Our target was an HTH crp-type domain-containing protein from Hyphomicrobium: MQTPQNVAKLIPLKSKEPPQQLKFAPHIGRLAAFLQHHEHLNSHARAEANIIEVRRSDAEIAFHLGISMTALEQCFSELIRQKVIRLRGAFQIEILNSTRLSELARLKP

Our starting nanobody, numbered sequentially along the chain, was: EVQLLESGGGEVQPGGSLRLSCAASGFTISTYNMSWYRQAPGKQREWVSIIGRYGNIDYAESVKGRFTISRDNAKNTLYLQMSSLRAEDTAVYYCARGKFGVLFDRAPSMYDYWGQGTLVTVKP

Every structure and outcome here was computed, and none was checked by experiment.

The first step changed the nanobody's phenylalanine 100 to proline and phenylalanine 104 to leucine, both in CDR3. After these swaps, the predicted affinity was far lower. Phe100 had rested against target Met69 and Glu73, and Phe104 against target Gly89 and Ala90. Without both rings, the nanobody could not be placed reliably, so the starting design remained the current lead.

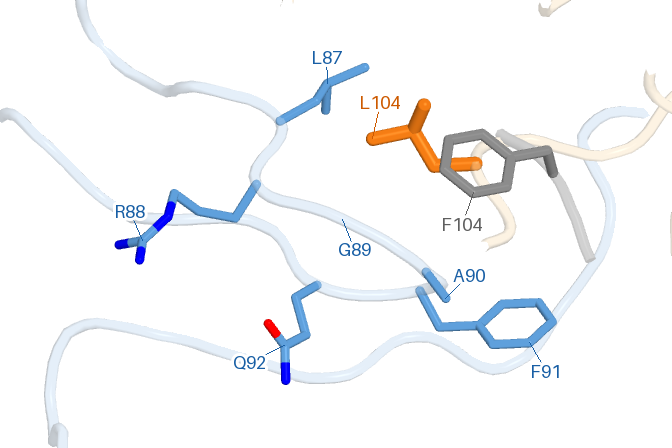
Phenylalanine 104 to leucine near target Gly89, Ala90 and Phe91, with the old side chain gray, the new one orange and the target blue. Each close-up shows one of several predicted models, with close polar atoms joined by dashes; the description keeps to bonds found in a majority of the models.

Next came valine 102 to tyrosine, also in CDR3. When it was introduced, the modelled complex was weaker. Valine had fitted against target Glu73, Phe76 and Leu87, with its backbone hydrogen-bonded to target Asp58. The variant had no dependable pose, perhaps because the ring needed more room than the site offered.

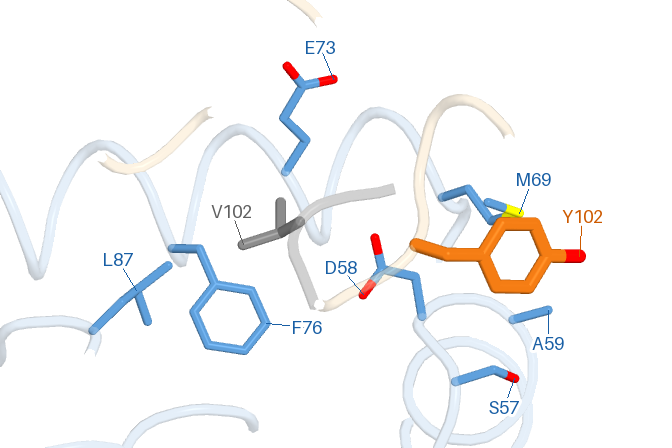
Valine 102 to tyrosine, overlaid on the earlier pose, near target Asp58, Glu73 and Phe76.

With glycine 101 to lysine, the complex seemed more tightly bound in the prediction. Glycine had only grazed target Asp58, whereas Lys101 hydrogen-bonded through its backbone to target Glu73. The backbone of nanobody Val102 switched from target Asp58 to Glu73, and nanobody Arg53 lost its salt bridge to that glutamate. Replacing a flexible glycine may have steadied the loop, and a positive charge may have suited its acidic neighbors. This became the current lead.

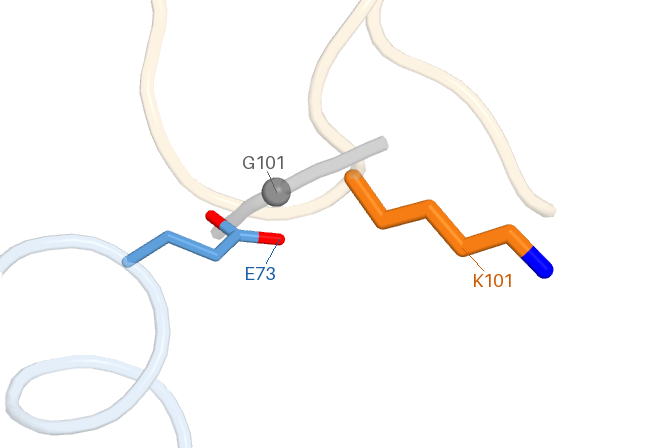
Glycine 101 to lysine beside target Glu73, with the old binder overlaid on the new pose.

Following leucine 103 to phenylalanine, predicted binding was reduced. In the current lead, leucine lay among target Asp58, Met69, Leu72, Glu73 and Phe76. The ring kept Asp58 and Phe76 but traded the rest for target Ile61 and Ile93. Backbone hydrogen bonds from nanobody positions 102, 103 and 104 disappeared, suggesting that the loop had bent to accommodate it.

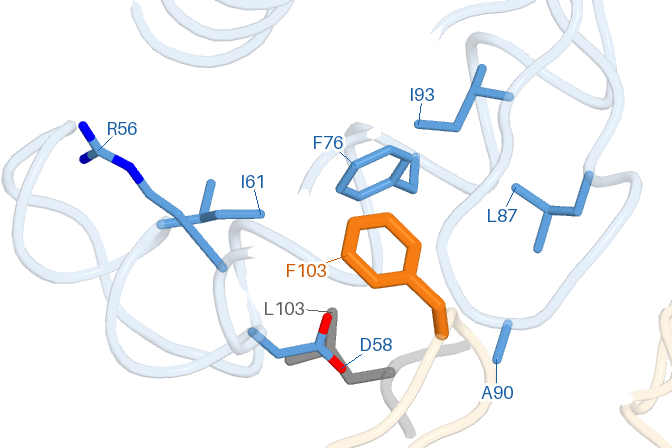
Leucine 103 to phenylalanine in the new pose, near target Asp58, Ile61, Phe76 and Ile93.

The next step paired the nanobody's aspartate 58 to glutamate, in CDR2, with phenylalanine 100 to leucine. Afterward, the computed affinity was much lower. The aspartate had touched target Ala90, and the ring had covered target Met69 and Glu73. No trustworthy pose emerged, and either swap could have been responsible.

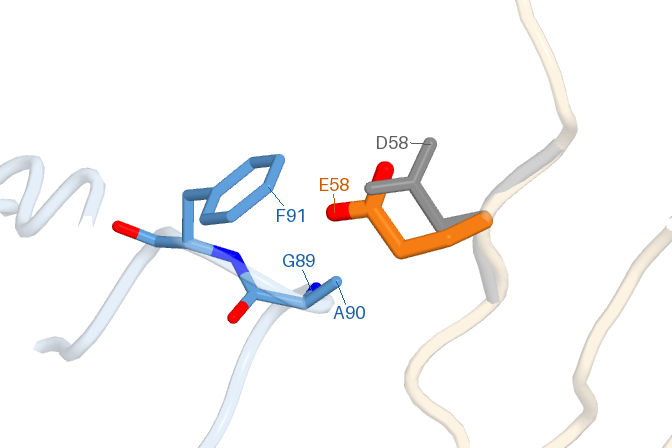
Nanobody aspartate 58 to glutamate, overlaid on the earlier pose, near target Gly89, Ala90 and Phe91.

When leucine 103 to arginine was introduced, the predicted complex was far weaker. Leucine's contacts with target Met69, Leu72 and Phe76 gave way to an uncertain placement. A long, charged side chain probably suited that oily patch poorly, despite the acids nearby.

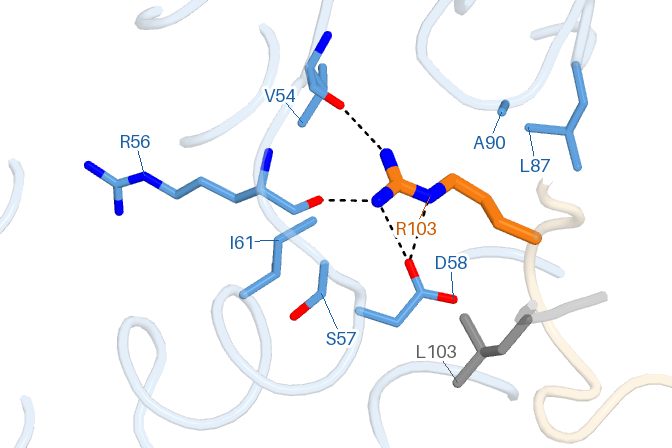
Leucine 103 to arginine near target Val54, Asp58, Ile61 and Leu87.

With leucine 103 to histidine and arginine 106 to tryptophan, the modelled complex seemed more loosely bound. Tryptophan spread over target Arg56, Ser57 and Phe91, where arginine had only brushed Phe91. Histidine hydrogen-bonded to target Asp58 but gave up leucine's hydrophobic contacts. That loss may have outweighed the gains, though the swaps were not separated.

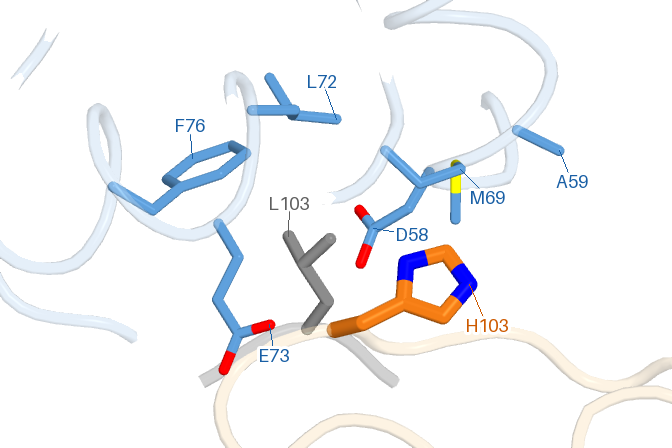
Leucine 103 to histidine near target Asp58, Met69, Leu72 and Phe76.

Following tyrosine 54 to valine in CDR2, together with lysine 101 to threonine, computed binding was reduced. The nanobody shifted, and valine reached target Glu73 and Ser77 as well as Ile80, the tyrosine's partner. Threonine lacked lysine's backbone bond to target Glu73, and nanobody Phe100 left target Met69 and Glu73. The salt bridge from nanobody Arg53 returned, apparently without making up the difference.

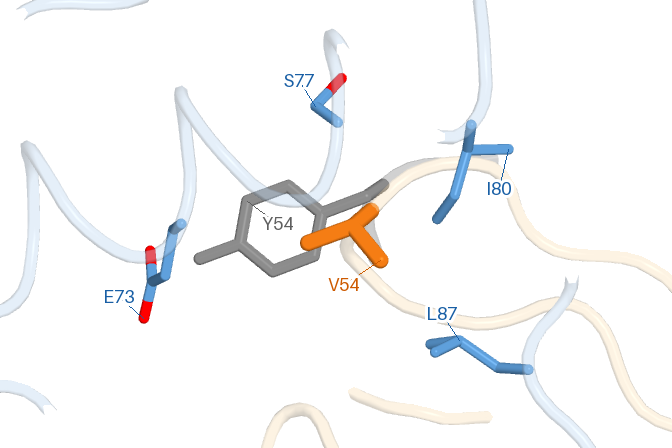
Tyrosine 54 to valine in the new pose, near target Glu73, Ser77 and Ile80.

After valine 102 to histidine and phenylalanine 104 to tryptophan, the expected affinity was lower. Histidine added a hydrogen bond to target Ser77 but lost valine's contact with target Phe76. Tryptophan kept the backbone bond to target Asp58 but no longer lay on target Gly89 and Ala90. Both larger residues had surrendered packing, which plausibly explained the decline.

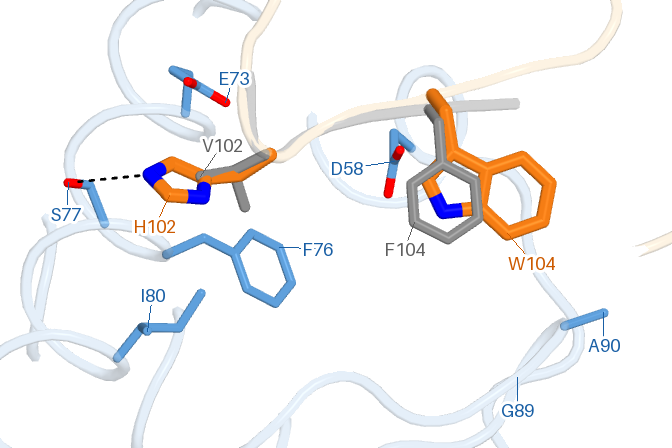
Valine 102 to histidine and phenylalanine 104 to tryptophan near target Phe76, Ser77, Gly89 and Ala90.

When leucine 103 to asparagine was introduced, the modelled complex was much weaker. The nanobody had no well-defined position on the target. Since asparagine is close to leucine in size but polar, the result suggested that the patch around target Phe76 needed hydrophobic character as well as fit.

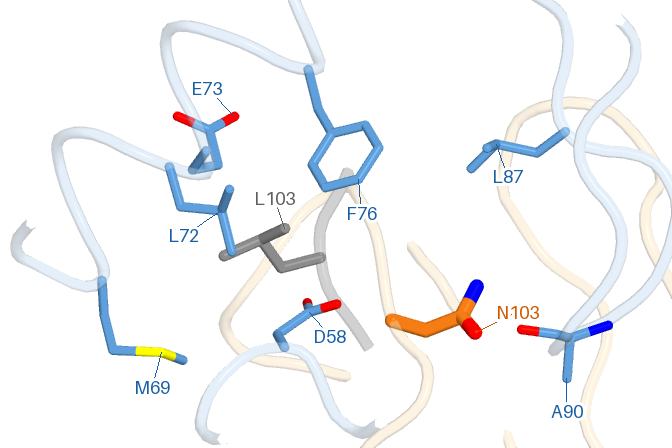
Leucine 103 to asparagine near target Met69, Leu72 and Phe76.

With tyrosine 54 to valine alone, the predicted complex seemed far more loosely bound. The ring had leaned on target Ile80, and the shorter side chain left no convincing pose. The same swap had cost less alongside Thr101, so its effect appeared to depend on how CDR3 sat.

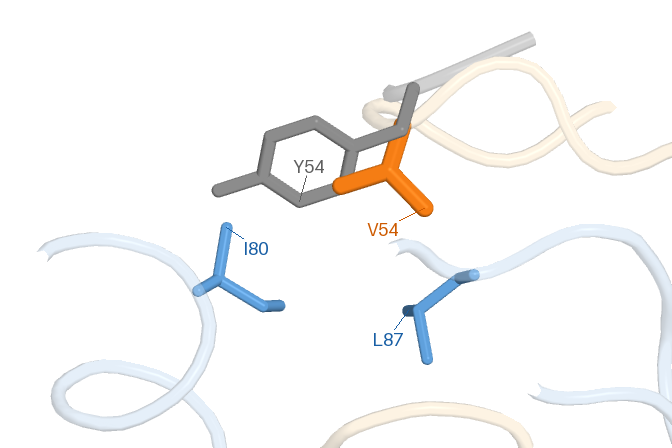
Tyrosine 54 to valine, overlaid on the earlier pose, near target Ile80 and Leu87.

Following phenylalanine 104 to glutamate and alanine 107 to arginine, predicted binding was greatly enhanced. Where the ring had lain on target Gly89 and Ala90, glutamate hydrogen-bonded to the Ala90 backbone and pressed against target Phe91. Arginine only skimmed target Ser57, while alanine had made no lasting contact. The pose also moved: nanobody Arg53 regained its salt bridge with target Glu73, and nanobody Tyr54 added target Ser77 and Leu87, while nanobody Phe100 lost its packing and Lys101 its bond to Glu73. The contacts pointed toward glutamate, but neither swap was isolated. Both joined Lys101 in the current lead.

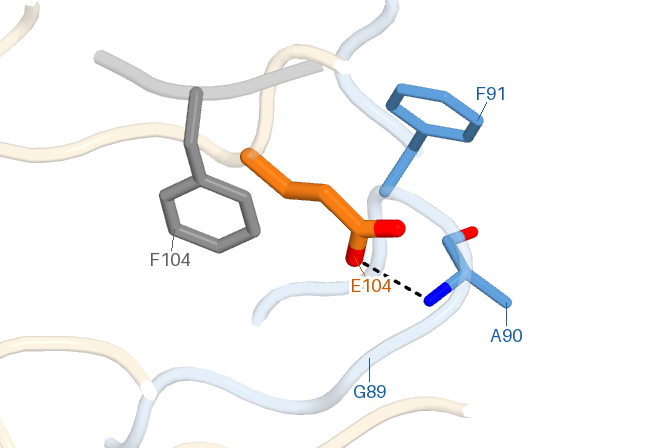
Phenylalanine 104 to glutamate in the new pose, near target Gly89, Ala90 and Phe91.

After glutamate 104 to tyrosine, the computed affinity was far lower. Tyrosine still bonded to the backbone of target Ala90, and it added packing on target Gly89 and Ala90 and a backbone bond with target Phe91. However, nanobody Asp58 lost its own hydrogen bond to Ala90, and nanobody Arg106 came off Phe91. The ring may have crowded out its neighbors on this target loop.

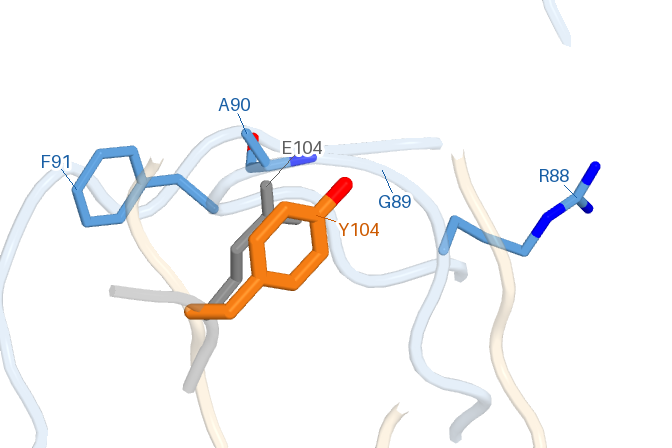
Glutamate 104 to tyrosine near target Gly89, Ala90 and Phe91.

When the nanobody's aspartate 58 to glutamate was introduced alone, the predicted complex was much weaker. Aspartate had nestled against target Gly89 and Ala90, hydrogen-bonded to the latter's backbone. Glutamate hardly met Ala90, and nanobody Arg106 again lost target Phe91. With the charge unchanged, the extra length was the likely problem.

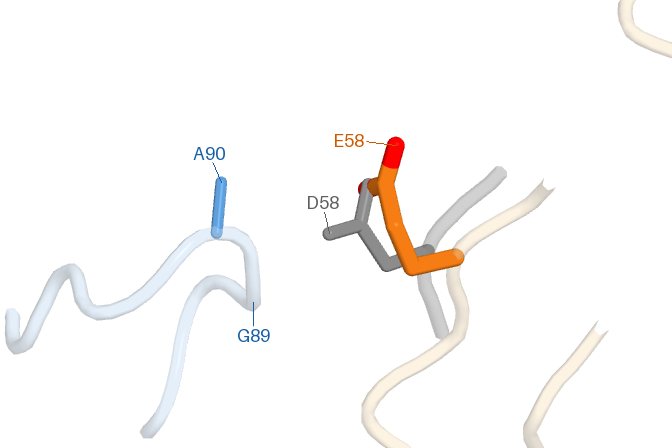
Nanobody aspartate 58 to glutamate near target Gly89 and Ala90.

With tyrosine 54 to phenylalanine and arginine 106 to glutamine, the modelled complex seemed far more loosely bound. Phenylalanine preserved tyrosine's contacts with target Ser77, Ile80 and Leu87, whereas glutamine lost arginine's hold on target Phe91. That made position 106 the likelier cause, although the missing hydroxyl could also have mattered.

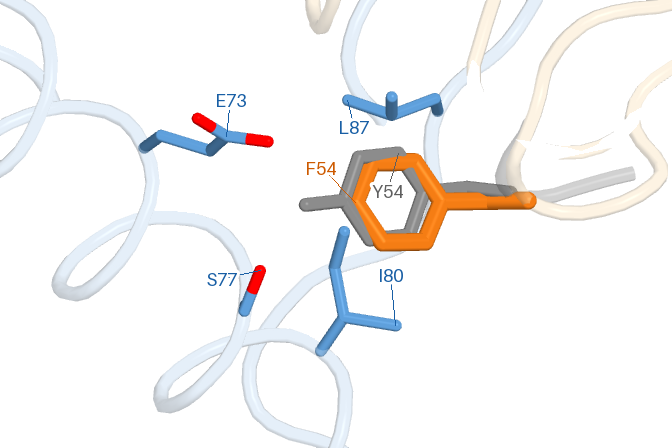
Tyrosine 54 to phenylalanine near target Ser77, Ile80 and Leu87.

Following tyrosine 54 to threonine, expected binding was sharply reduced, and the pose could not be settled. Like valine, threonine was probably too short to replace a ring that spanned from target Ser77 and Ile80, on a helix, to Leu87, on a strand.

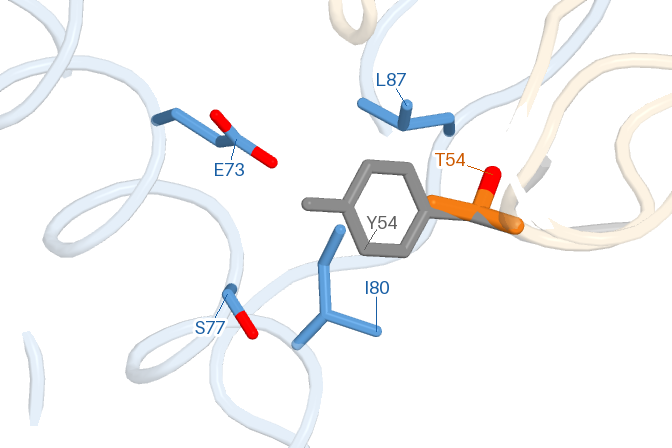
Tyrosine 54 to threonine, overlaid on the earlier pose, near target Ser77, Ile80 and Leu87.

After the nanobody's aspartate 58 to serine, the predicted affinity was higher. Serine stayed against target Gly89 and Ala90, even without aspartate's hydrogen bond. Nanobody Asn56 gained contact with target Arg88, and nanobody Leu103 with target Ile61. A small, neutral residue may have let the surfaces settle together, consistent with glutamate's poor showing here. This became the current lead.

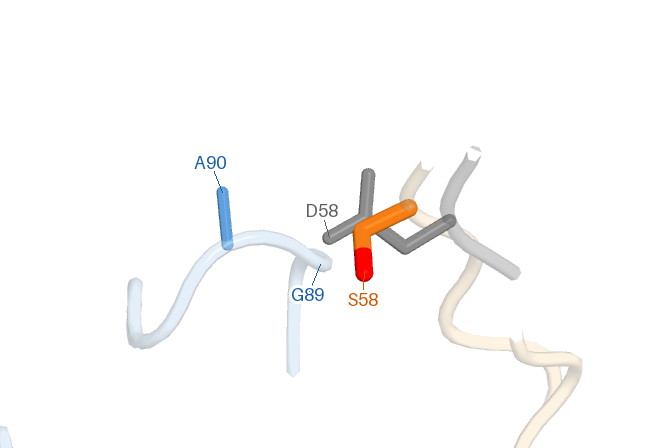
Nanobody aspartate 58 to serine near target Gly89 and Ala90.

When valine 102 to histidine and aspartate 105 to tyrosine were introduced, the computed complex was far weaker. Valine had sat among target Asp58, Glu73 and Phe76, while Asp105 had scarcely reached target Ser57. The variant gave no reliable contacts to explain the drop, though histidine at 102 had now appeared in two setbacks.

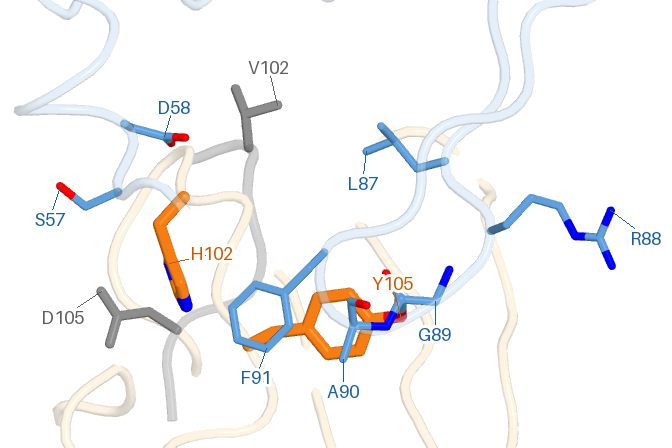
Valine 102 to histidine and aspartate 105 to tyrosine, shown with target Ser57, Asp58 and Leu87 through Phe91.

With valine 102 to isoleucine, the predicted complex seemed much more loosely bound. Isoleucine kept valine's contacts and added target Leu72. Across the interface, though, nanobody Ser58 left target Gly89 and Ala90, and nanobody Glu104 moved from target Phe91 to Gly89. One extra carbon may have been enough to tilt the nanobody, and valine stayed.

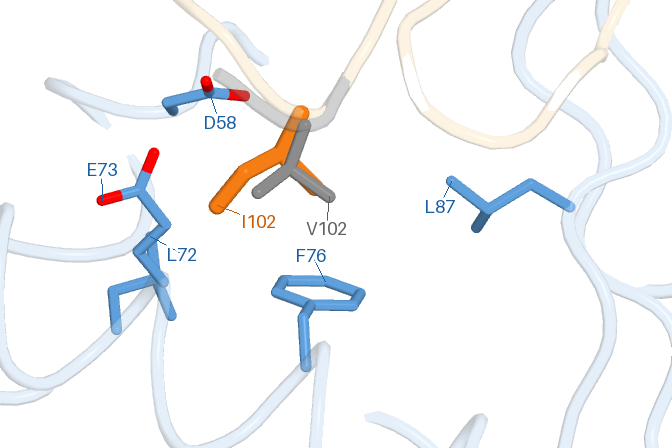
Valine 102 to isoleucine near target Asp58, Leu72, Glu73 and Phe76.

The best design in the series carried aspartate 58 to serine, glycine 101 to lysine, phenylalanine 104 to glutamate and alanine 107 to arginine. It ranked far above the start in predicted binding, with a confidently modelled interface, and its sequence was: EVQLLESGGGEVQPGGSLRLSCAASGFTISTYNMSWYRQAPGKQREWVSIIGRYGNISYAESVKGRFTISRDNAKNTLYLQMSSLRAEDTAVYYCARGKFKVLEDRRPSMYDYWGQGTLVTVKP

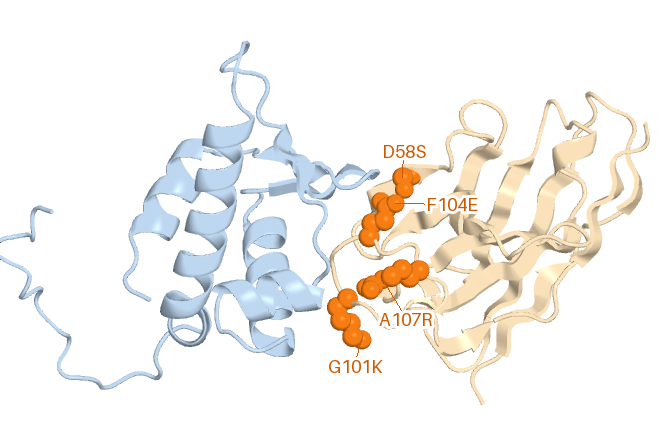
The whole final complex, with the target pale blue, the nanobody pale orange and the side chains that differ from the start as orange spheres.

So what did the predictions favor against this target? At the center, they favored a CDR3 whose backbone at Lys101, Val102 and Leu103 hydrogen-bonded to target Asp58. Lysine did better than glycine at 101, ending up against target Glu73, which also formed a salt bridge with nanobody Arg53. Positions 102 and 103 called for closely sized aliphatic side chains, valine and leucine, against target Phe76.

Around that center, they favored a tyrosine at nanobody position 54 to cover target Ile80 and Leu87, with nanobody Asn56 on target Leu87 and Arg88. The target loop from Gly89 to Phe91 was best served by a small serine at nanobody position 58, glutamate at 104 and probably arginine at 106. The contribution of nanobody Arg107 remained unresolved.

They argued against short side chains at nanobody position 54, a longer acid at 58, anything bulkier than valine at 102, polar, charged or aromatic residues at 103, and tyrosine in place of glutamate at 104. Several swaps added contacts locally while others were lost elsewhere, and the best-ranked design held the target's helices and its Gly89 to Phe91 loop at the same time.